The target is an LprI-like lysozyme inhibitor N-terminal domain-containing protein from Chromobacteriaceae.

Target sequence: MIRSALRLSALLLLGLLSFRAFACAEEAMYSHHYDQCMDQAGGVTAGMLDCLSAEHARQDKQLNDTYRKLMAALPAKRQQRLQVAQRLWLKYRAANCSAYVDPDGGSAESLVAADCELASTAARAAELSRLQPSPR

Starting antibody Fv, numbered sequentially along each chain: VH: QVQLVQSGAEVKKPGASVKVSCKGSGYTFTDFDSHWVRQAPGQRLEWIGEIITSKDKTKYNQKFKGRVTLTVDISASTAYMELSSLRSEDTAVYYCARDNVSLYKLIWGQGTLVTVSS VL: DVVMTQSPLSLPVTPGEPASISCRSSQSLWRSYRLKFLNWYLQKPGQSPQLLIYGASHRASGVPDRFSGSGSGTDFTLKISRVEAEDVGVYYCMQLTRRPYTFGQGTKVEIK

Co-folded model of the target and the binder:
Amino acid sequence: MIRSALRLSALLLLGLLSFRAFACAEEAMYSHHYDQCMDQAGGVTAGMLDCLSAEHARQDKQLNDTYRKLMAALPAKRQQRLQVAQRLWLKYRAANCSAYVDPDGGSAESLVAADCELASTAARAAELSRLQPSPR
Amino acid sequence: QVQLVQSGAEVKKPGASVKVSCKGSGYTFTDFDSHWVRQAPGQRLEWIGEIITSKDKTKYNQKFKGRVTLTVDISASTAYMELSSLRSEDTAVYYCARDNVSLYKLIWGQGTLVTVSS
Amino acid sequence: DVVMTQSPLSLPVTPGEPASISCRSSQSLWRSYRLKFLNWYLQKPGQSPQLLIYGASHRASGVPDRFSGSGSGTDFTLKISRVEAEDVGVYYCMQLTRRPYTFGQGTKVEIK
Repeated sequence: MIRSALRLSALLLLGLLSFRAFACAEEAMYSHHYDQCMDQAGGVTAGMLDCLSAEHARQDKQLNDTYRKLMAALPAKRQQRLQVAQRLWLKYRAANCSAYVDPDGGSAESLVAADCELASTAARAAELSRLQPSPR
Repeated sequence: QVQLVQSGAEVKKPGASVKVSCKGSGYTFTDFDSHWVRQAPGQRLEWIGEIITSKDKTKYNQKFKGRVTLTVDISASTAYMELSSLRSEDTAVYYCARDNVSLYKLIWGQGTLVTVSS
Repeated sequence: DVVMTQSPLSLPVTPGEPASISCRSSQSLWRSYRLKFLNWYLQKPGQSPQLLIYGASHRASGVPDRFSGSGSGTDFTLKISRVEAEDVGVYYCMQLTRRPYTFGQGTKVEIK
């Protein structure tokens, strides 16, 4: 009991720490400037759109930097496959984010669209980062 | 300075109709949506509907569909709510609110008491 | 319709003490990936509702930093770190995710 209980407790603790670390990393995908900007916007759509746009530009840069590094590390056939995937992902993002917008809705619909594009772009940048080879 | 001023209190009999006005000032009327909300005595706030001025679309809470009509007069910067076939449970303070270029930040009128009694 | 349930419905407090108000939705309030369509209002005696918190966690202009909001999914919380006499009134949560937009029952905050 004592040795088995201690091993089980250690494994459970390591598993709980792994879940916490993973959740924190996903929640911190955006820069710290985003929340500060949103607080300053005070619920005014124009200011909120500026915050979303600025963060999207940061995440788009991260995506493009990550994609370029990954492409440079791949042989030609894998480069071609990734390029096809990336072009399809761009079409998917456009279609998916359009699907969230109510064409008969009010002023907030632009926020829904911008939030979808920002979140999708940040998630794709993170996904491509996980595909990079381990540093030597 | 942004203001919403509503028409005065009304006393109505069951089966009648009431039309509440909400005049806005200090802003461009067509840049936002108008909402209507009511509060019966001791009850929670209840959303009646909205008019999306830029798209000339109305959305109603299904509870009131068939009895409520939301309209706007752009030249007078005034929104209207008409509620027909009044019942005693329609006794409430009726608020207009506008989306100040933001779904999140609503600006509210002062409220209009509508009393329905025999 | 999305049902919004607040607790407590009555909250007597001593000035300087913290207060916490819970708001639960009958469905997830997902409309967008990260933006949350959940607001908190204060209706002071004899007044129209006033926006306190928007997007679950962002303070409206002019709202003191003793007010904070949190939550996601179905569970949301408004906190007042130190209640002041001017904070009395009825607090409402409102969901803006699905029409009809709906409010909680209200939480009456009053001084003991």

Nothing here is measured in a lab: the structures are computed, and each effect is judged from the predicted interface.

What do heavy-chain Ile52Val and light-chain Arg99Leu do to the starting design?

They are predicted to diminish binding, so neither is kept. Light-chain Leu99 settles against target Gly105 and Gly106, but the shorter heavy-chain Val52 gives up those same glycines. Nearby, heavy-chain Lys55 loses its hydrogen bonds to that loop's backbone, which may outweigh the gains.

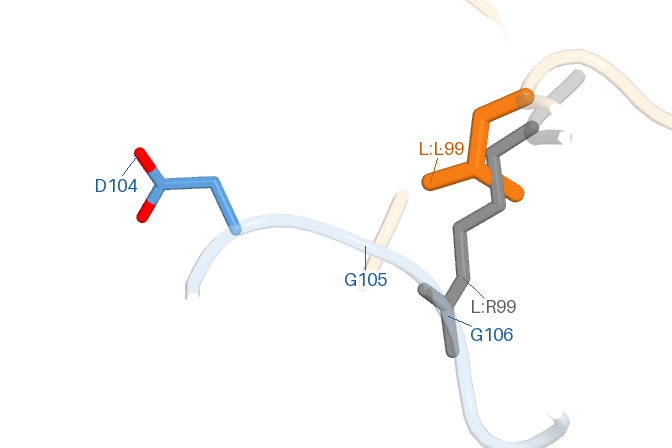
Light-chain Arg99Leu near target Asp104, Gly105 and Gly106, with the old side chain gray, the new one orange and target residues blue. Here and below, any dashes link polar atoms that lie close in one sampled model; the text follows the consensus of the predictions, so the two can differ.

What about heavy-chain Tyr104Val with light-chain Arg99Asn?

The pair is predicted to be harmless but no help, and the starting design stays. Heavy-chain position 104 stops touching target Gly43, Met48 and Leu111, while light-chain Arg99 has little contact to lose. New contacts, including a salt bridge from heavy-chain Lys59 to target Asp102, may compensate.

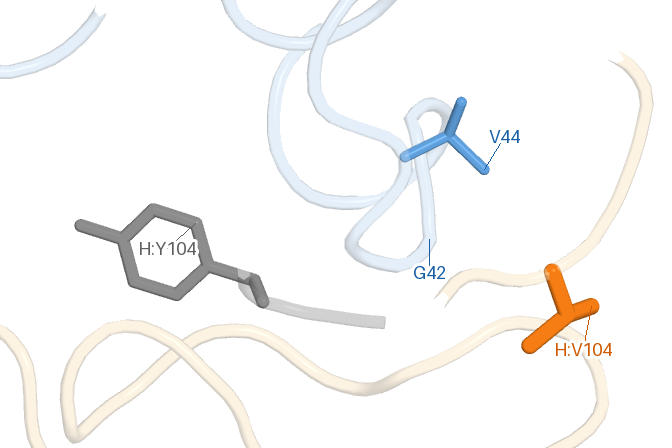
Heavy-chain Tyr104Val with target Gly42 and Val44.

How does a variant with heavy-chain Val101Leu and light-chain His58Arg fare?

Predicted affinity rises, making it the best design so far. Where light-chain His58 hydrogen-bonds to target Asp39, the longer, positively charged arginine forms salt bridges with both Asp35 and Asp39 and still lies against Met38. Heavy-chain Leu101 keeps the backbone-to-backbone bond with target Thr45. Charge pairing is a plausible cause, though neither edit is tested alone.

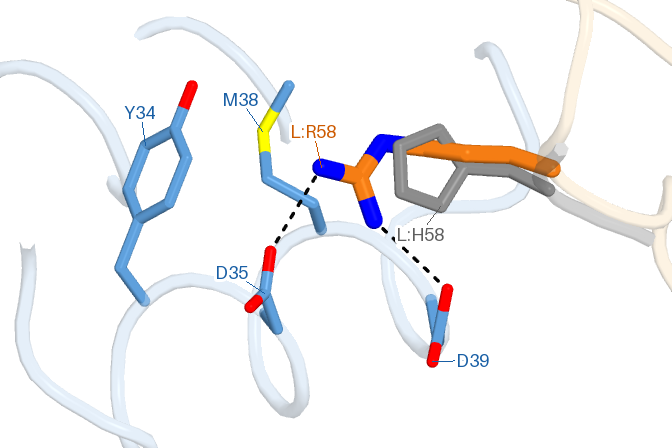
Light-chain His58Arg with target Asp35, Met38 and Asp39.

What follows from heavy-chain Ile52Pro and light-chain Arg31Ser?

Predicted affinity falls sharply, and both are discarded. The complex cannot be modelled reliably, so the new contacts are unknown. Serine cannot reproduce light-chain Arg31's salt bridge to target Glu109, and proline might distort the heavy-chain loop facing target Gly105 and Gly106.

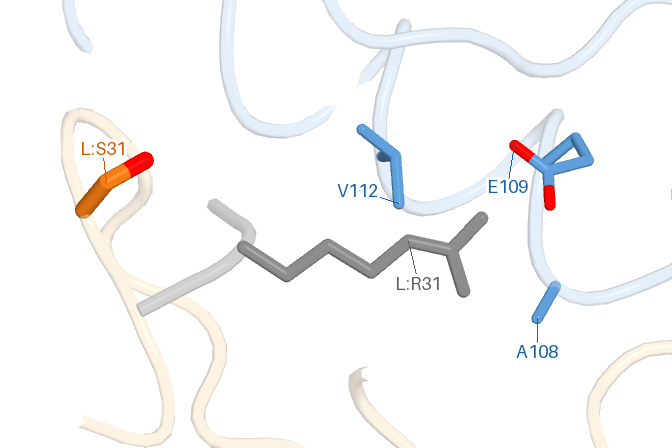
Light-chain Arg31Ser, overlaid on the earlier pose, with target Ala108, Glu109 and Val112.

Do light-chain Tyr54Thr and Arg58Asn change anything?

Predicted binding is about level, and they are not adopted. The smaller side chains give up hydrogen bonds to target Gly42 and Gly43 and salt bridges to target Asp35 and Asp39. Heavy-chain Lys59 gains a salt bridge to target Asp104, but the contacts do not really explain why such losses are tolerated.

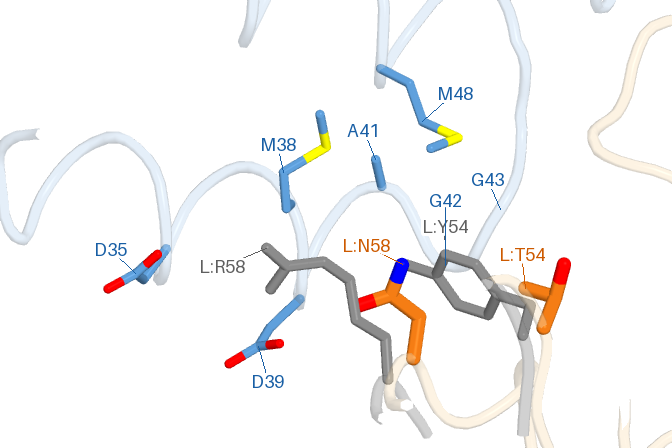
Light-chain Tyr54Thr and Arg58Asn with target Asp35, Asp39, Gly42 and Gly43.

What happens with heavy-chain Ser102Gly and Leu103Ile?

They are predicted to boost binding and join the best design so far. Glycine surrenders serine's contacts with target Gly43 and Val44. However, where leucine only grazes target Ala108, isoleucine rests against it, and its backbone hydrogen-bonds to target Ser107. Glycine's flexibility may help its neighbour settle, but their contributions cannot be separated.

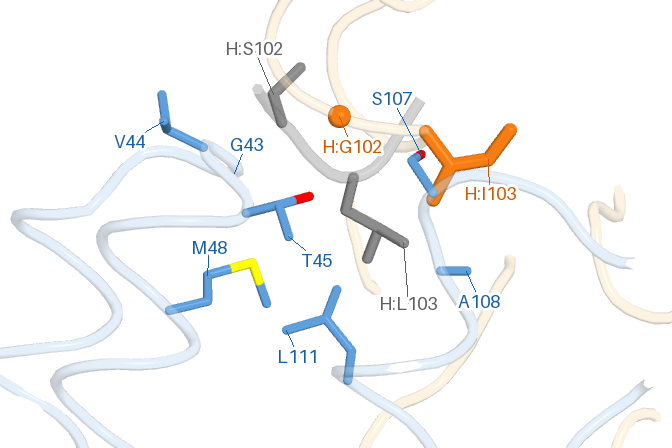
Heavy-chain Ser102Gly and Leu103Ile with target Gly43, Val44, Ser107 and Ala108.

And heavy-chain Ile103Val with Tyr104Lys?

The predicted effect is strongly negative, so the variant is dropped. Valine loses isoleucine's hold on target Ser107 and Ala108, and lysine leaves tyrosine's patch at target Gly43, Met48 and Leu111. Heavy-chain Leu101 also loses its bond to target Thr45. A charge beside this greasy surface may unsettle the whole loop.

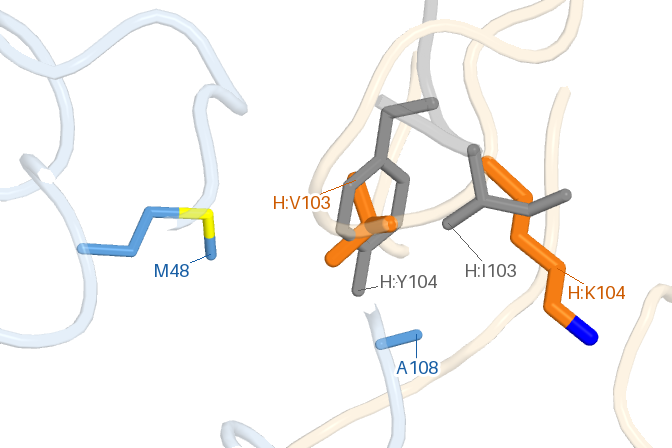
Heavy-chain Ile103Val and Tyr104Lys with target Met48 and Ala108.

How do heavy-chain Ile52Asp and light-chain Arg34Gly compare with the best design so far?

They are predicted to be very harmful and are set aside. Aspartate abandons isoleucine's contact with target Gly105 and Gly106, which offer no positive charge to pair with. Glycine loses arginine's contacts with target Glu27, Ala28 and Tyr30, keeping only a backbone bond to Asp115. The antibody also shifts on the target.

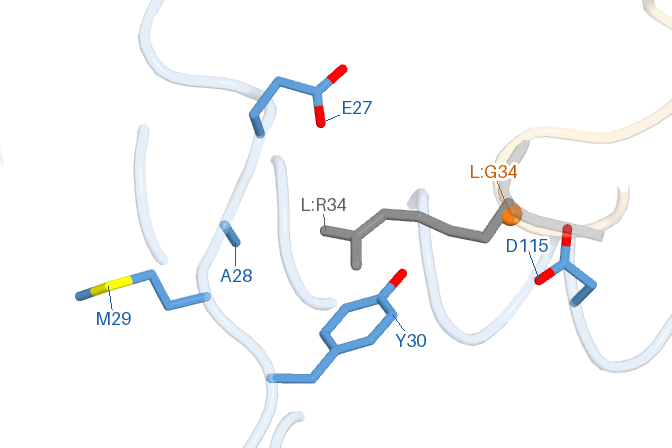
Light-chain Arg34Gly with target Glu27, Ala28, Tyr30 and Asp115.

What is the effect of heavy-chain Asp99Ser and light-chain Arg31Lys?

Predicted affinity falls, and neither carries forward. Lysine preserves arginine's salt bridge to target Glu109 and its contact with Val112, whereas serine loses aspartate's hydrogen bond to target Ser107. That suggests the heavy-chain edit costs more, although heavy-chain Asp33 picks up bonds to the same target serine.

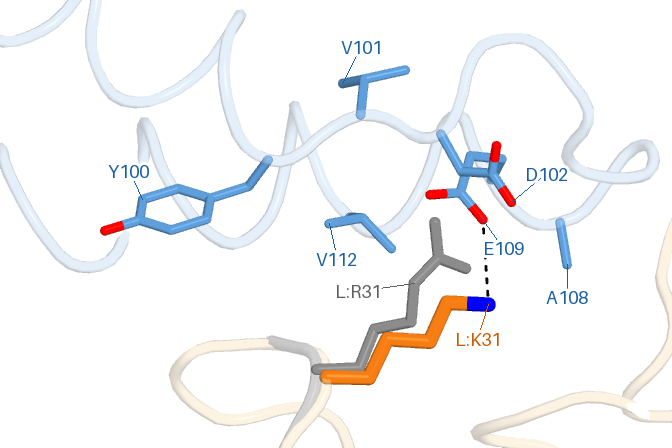
Light-chain Arg31Lys with target Glu109 and Val112.

Where do heavy-chain Lys55Glu and Tyr104Arg lead?

They are predicted to diminish binding greatly and are rejected. Glutamate cannot donate lysine's hydrogen bond to the backbone of target Gly105. Arginine bonds there instead, leaving the target Met48 and Leu111 surface that tyrosine covers. Heavy-chain Ile52 also loses contact with target Gly105 and Gly106, so the disruption appears to spread.

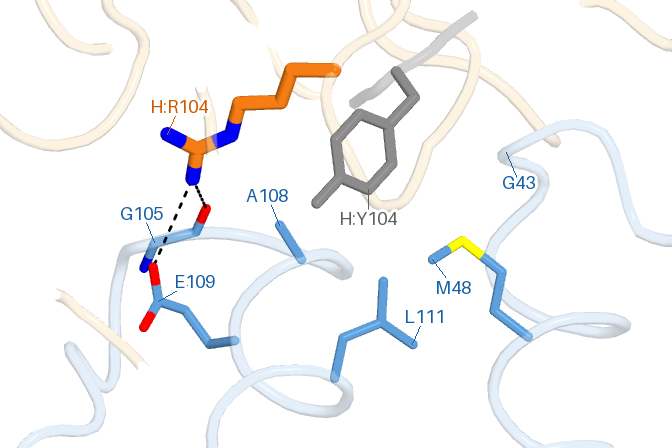
Heavy-chain Tyr104Arg with target Met48, Gly105 and Leu111.

What if heavy-chain Tyr104Glu accompanies light-chain Trp30Ser?

The predicted effect is negative, leaving the best design so far unchanged. Glutamate still meets target Gly43 and Met48 but misses Leu111, and the small serine loses tryptophan's contact with target Tyr100. The loss of either aromatic ring could be responsible.

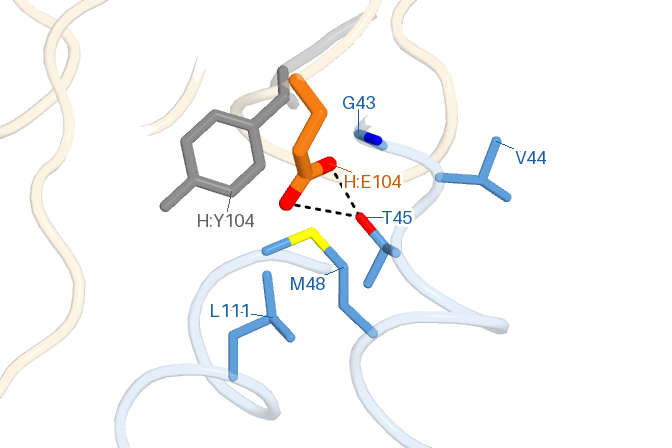
Heavy-chain Tyr104Glu with target Gly43, Met48 and Leu111.

How does the design respond to light-chain Ser32Gly and Arg34Lys?

Predicted affinity falls steeply, and the edits are not kept. Glycine lacks the hydroxyl that bonds serine to target Asp115. Lysine stays against target Tyr30 but loses arginine's contacts with Glu27 and Ala28. Light-chain Trp30 and heavy-chain Leu101 lose contacts too, suggesting that these modest edits disturb the wider fit.

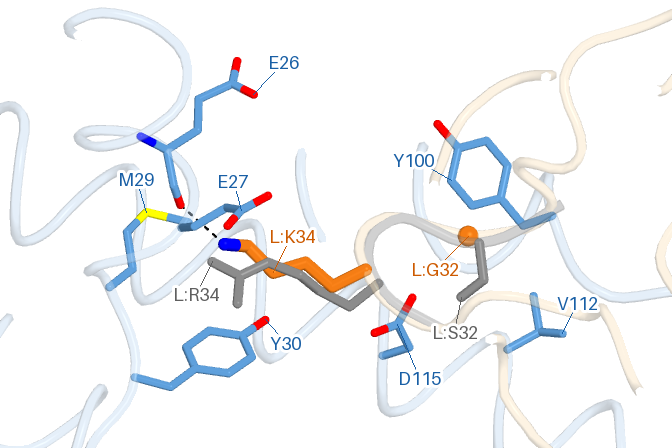
Light-chain Ser32Gly and Arg34Lys with target Glu27, Tyr30 and Asp115.

What comes of light-chain Tyr33Leu and Tyr54Asn?

This pair is predicted to be very harmful and is dropped. Leucine keeps contact with target Cys116 and Ala119 and adds Tyr100, but cannot hydrogen-bond to Asn96. Asparagine loses tyrosine's bonds to the backbone of target Met38, Gly42 and Gly43. Since an earlier variant tolerates losing light-chain Tyr54, Tyr33Leu is the likelier cause, though it is not isolated.

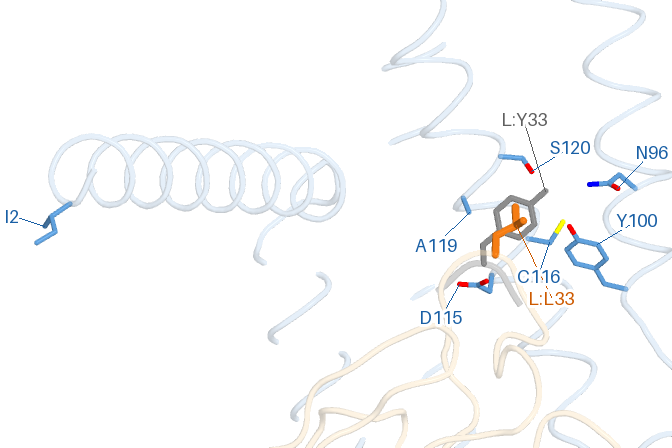
Light-chain Tyr33Leu with target Asn96, Tyr100, Cys116 and Ala119.

What do light-chain Trp30Ser and Arg34Gly do together?

They are predicted to diminish binding, so neither stays. Removing these large side chains costs contacts with target Tyr100, Glu27, Ala28 and Tyr30, while the backbone bond to Asp115 survives. The drop is smaller than when Arg34Gly accompanies heavy-chain Ile52Asp, hinting that the aspartate carries its own cost.

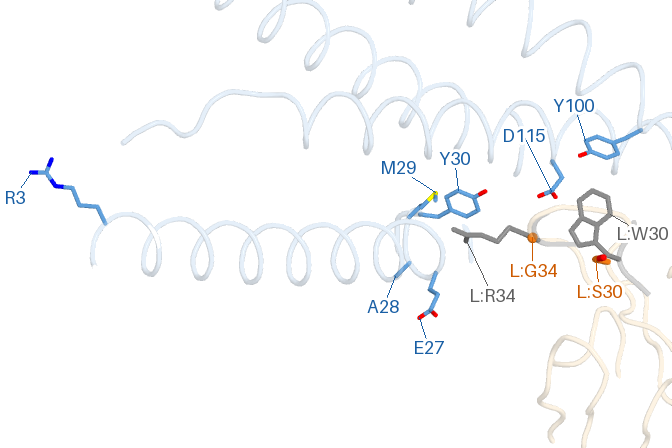
Light-chain Trp30Ser and Arg34Gly with target Glu27, Tyr30 and Tyr100.

How about heavy-chain Lys105Phe with light-chain Arg58Asn?

The predicted effect is strongly negative, and the variant is discarded. Asparagine forfeits the salt bridges to target Asp35 and Asp39, and phenylalanine loses lysine's faint contact with target Gly42, Gly43 and Val44. Arg58Asn is tolerated in an earlier variant, so phenylalanine or the combination may be responsible, for reasons the contacts leave unclear.

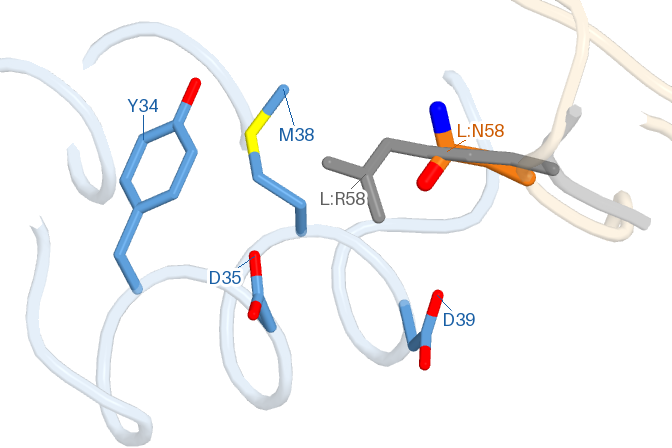
Light-chain Arg58Asn with target Asp35, Met38 and Asp39.

Which design is best overall?

It carries heavy-chain Val101Leu, Ser102Gly and Leu103Ile with light-chain His58Arg. Its predicted binding is far better than the starting design's, with moderate confidence in the modelled interface.

Final sequence: VH: QVQLVQSGAEVKKPGASVKVSCKGSGYTFTDFDSHWVRQAPGQRLEWIGEIITSKDKTKYNQKFKGRVTLTVDISASTAYMELSSLRSEDTAVYYCARDNLGIYKLIWGQGTLVTVSS VL: DVVMTQSPLSLPVTPGEPASISCRSSQSLWRSYRLKFLNWYLQKPGQSPQLLIYGASRRASGVPDRFSGSGSGTDFTLKISRVEAEDVGVYYCMQLTRRPYTFGQGTKVEIK

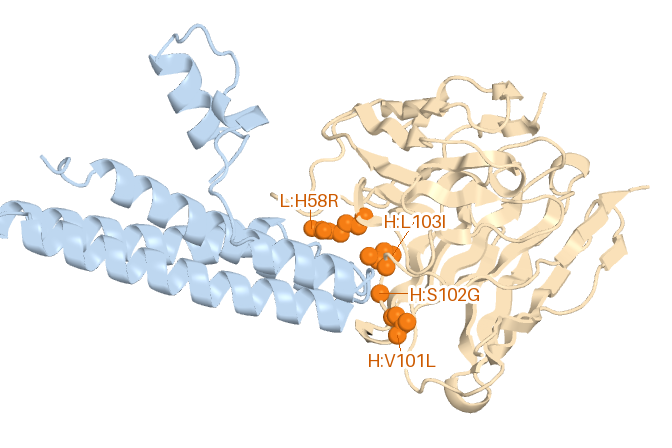
The final complex, with the target pale blue, the binder pale orange and side chains that differ from the start as orange spheres.

What does this target want from a binder?

In the heavy chain, the predictions favor nonpolar Leu101 and Ile103 around a flexible Gly102, with backbone bonds to target Thr45 and Ser107. They also favor nonpolar Ile52 and hydrogen-bonding Lys55 at target Gly105, and Asp99 as a partner for target Ser107. Heavy-chain Tyr104 covers target Met48 and Leu111; a variant with valine there is tolerated, while all those with a charged replacement fare worse.

In the light chain, they favor aromatic Trp30 against target Tyr100, a positive residue at position 31 for target Glu109, hydroxyls on Ser32 and Tyr33 for target Asp115 and Asn96, and the long Arg34 against target Glu27 and Tyr30. Light-chain Tyr54 suits the backbone around target Gly42, and light-chain Arg58 suits target Asp35 and Asp39, though one variant loses both without predicted cost.

The predictions discourage trimming the light-chain loop at positions 30 to 34, charging heavy-chain position 104, or putting proline or aspartate at heavy-chain position 52. Because every edit is tested in a pair, each single-position preference remains an inference.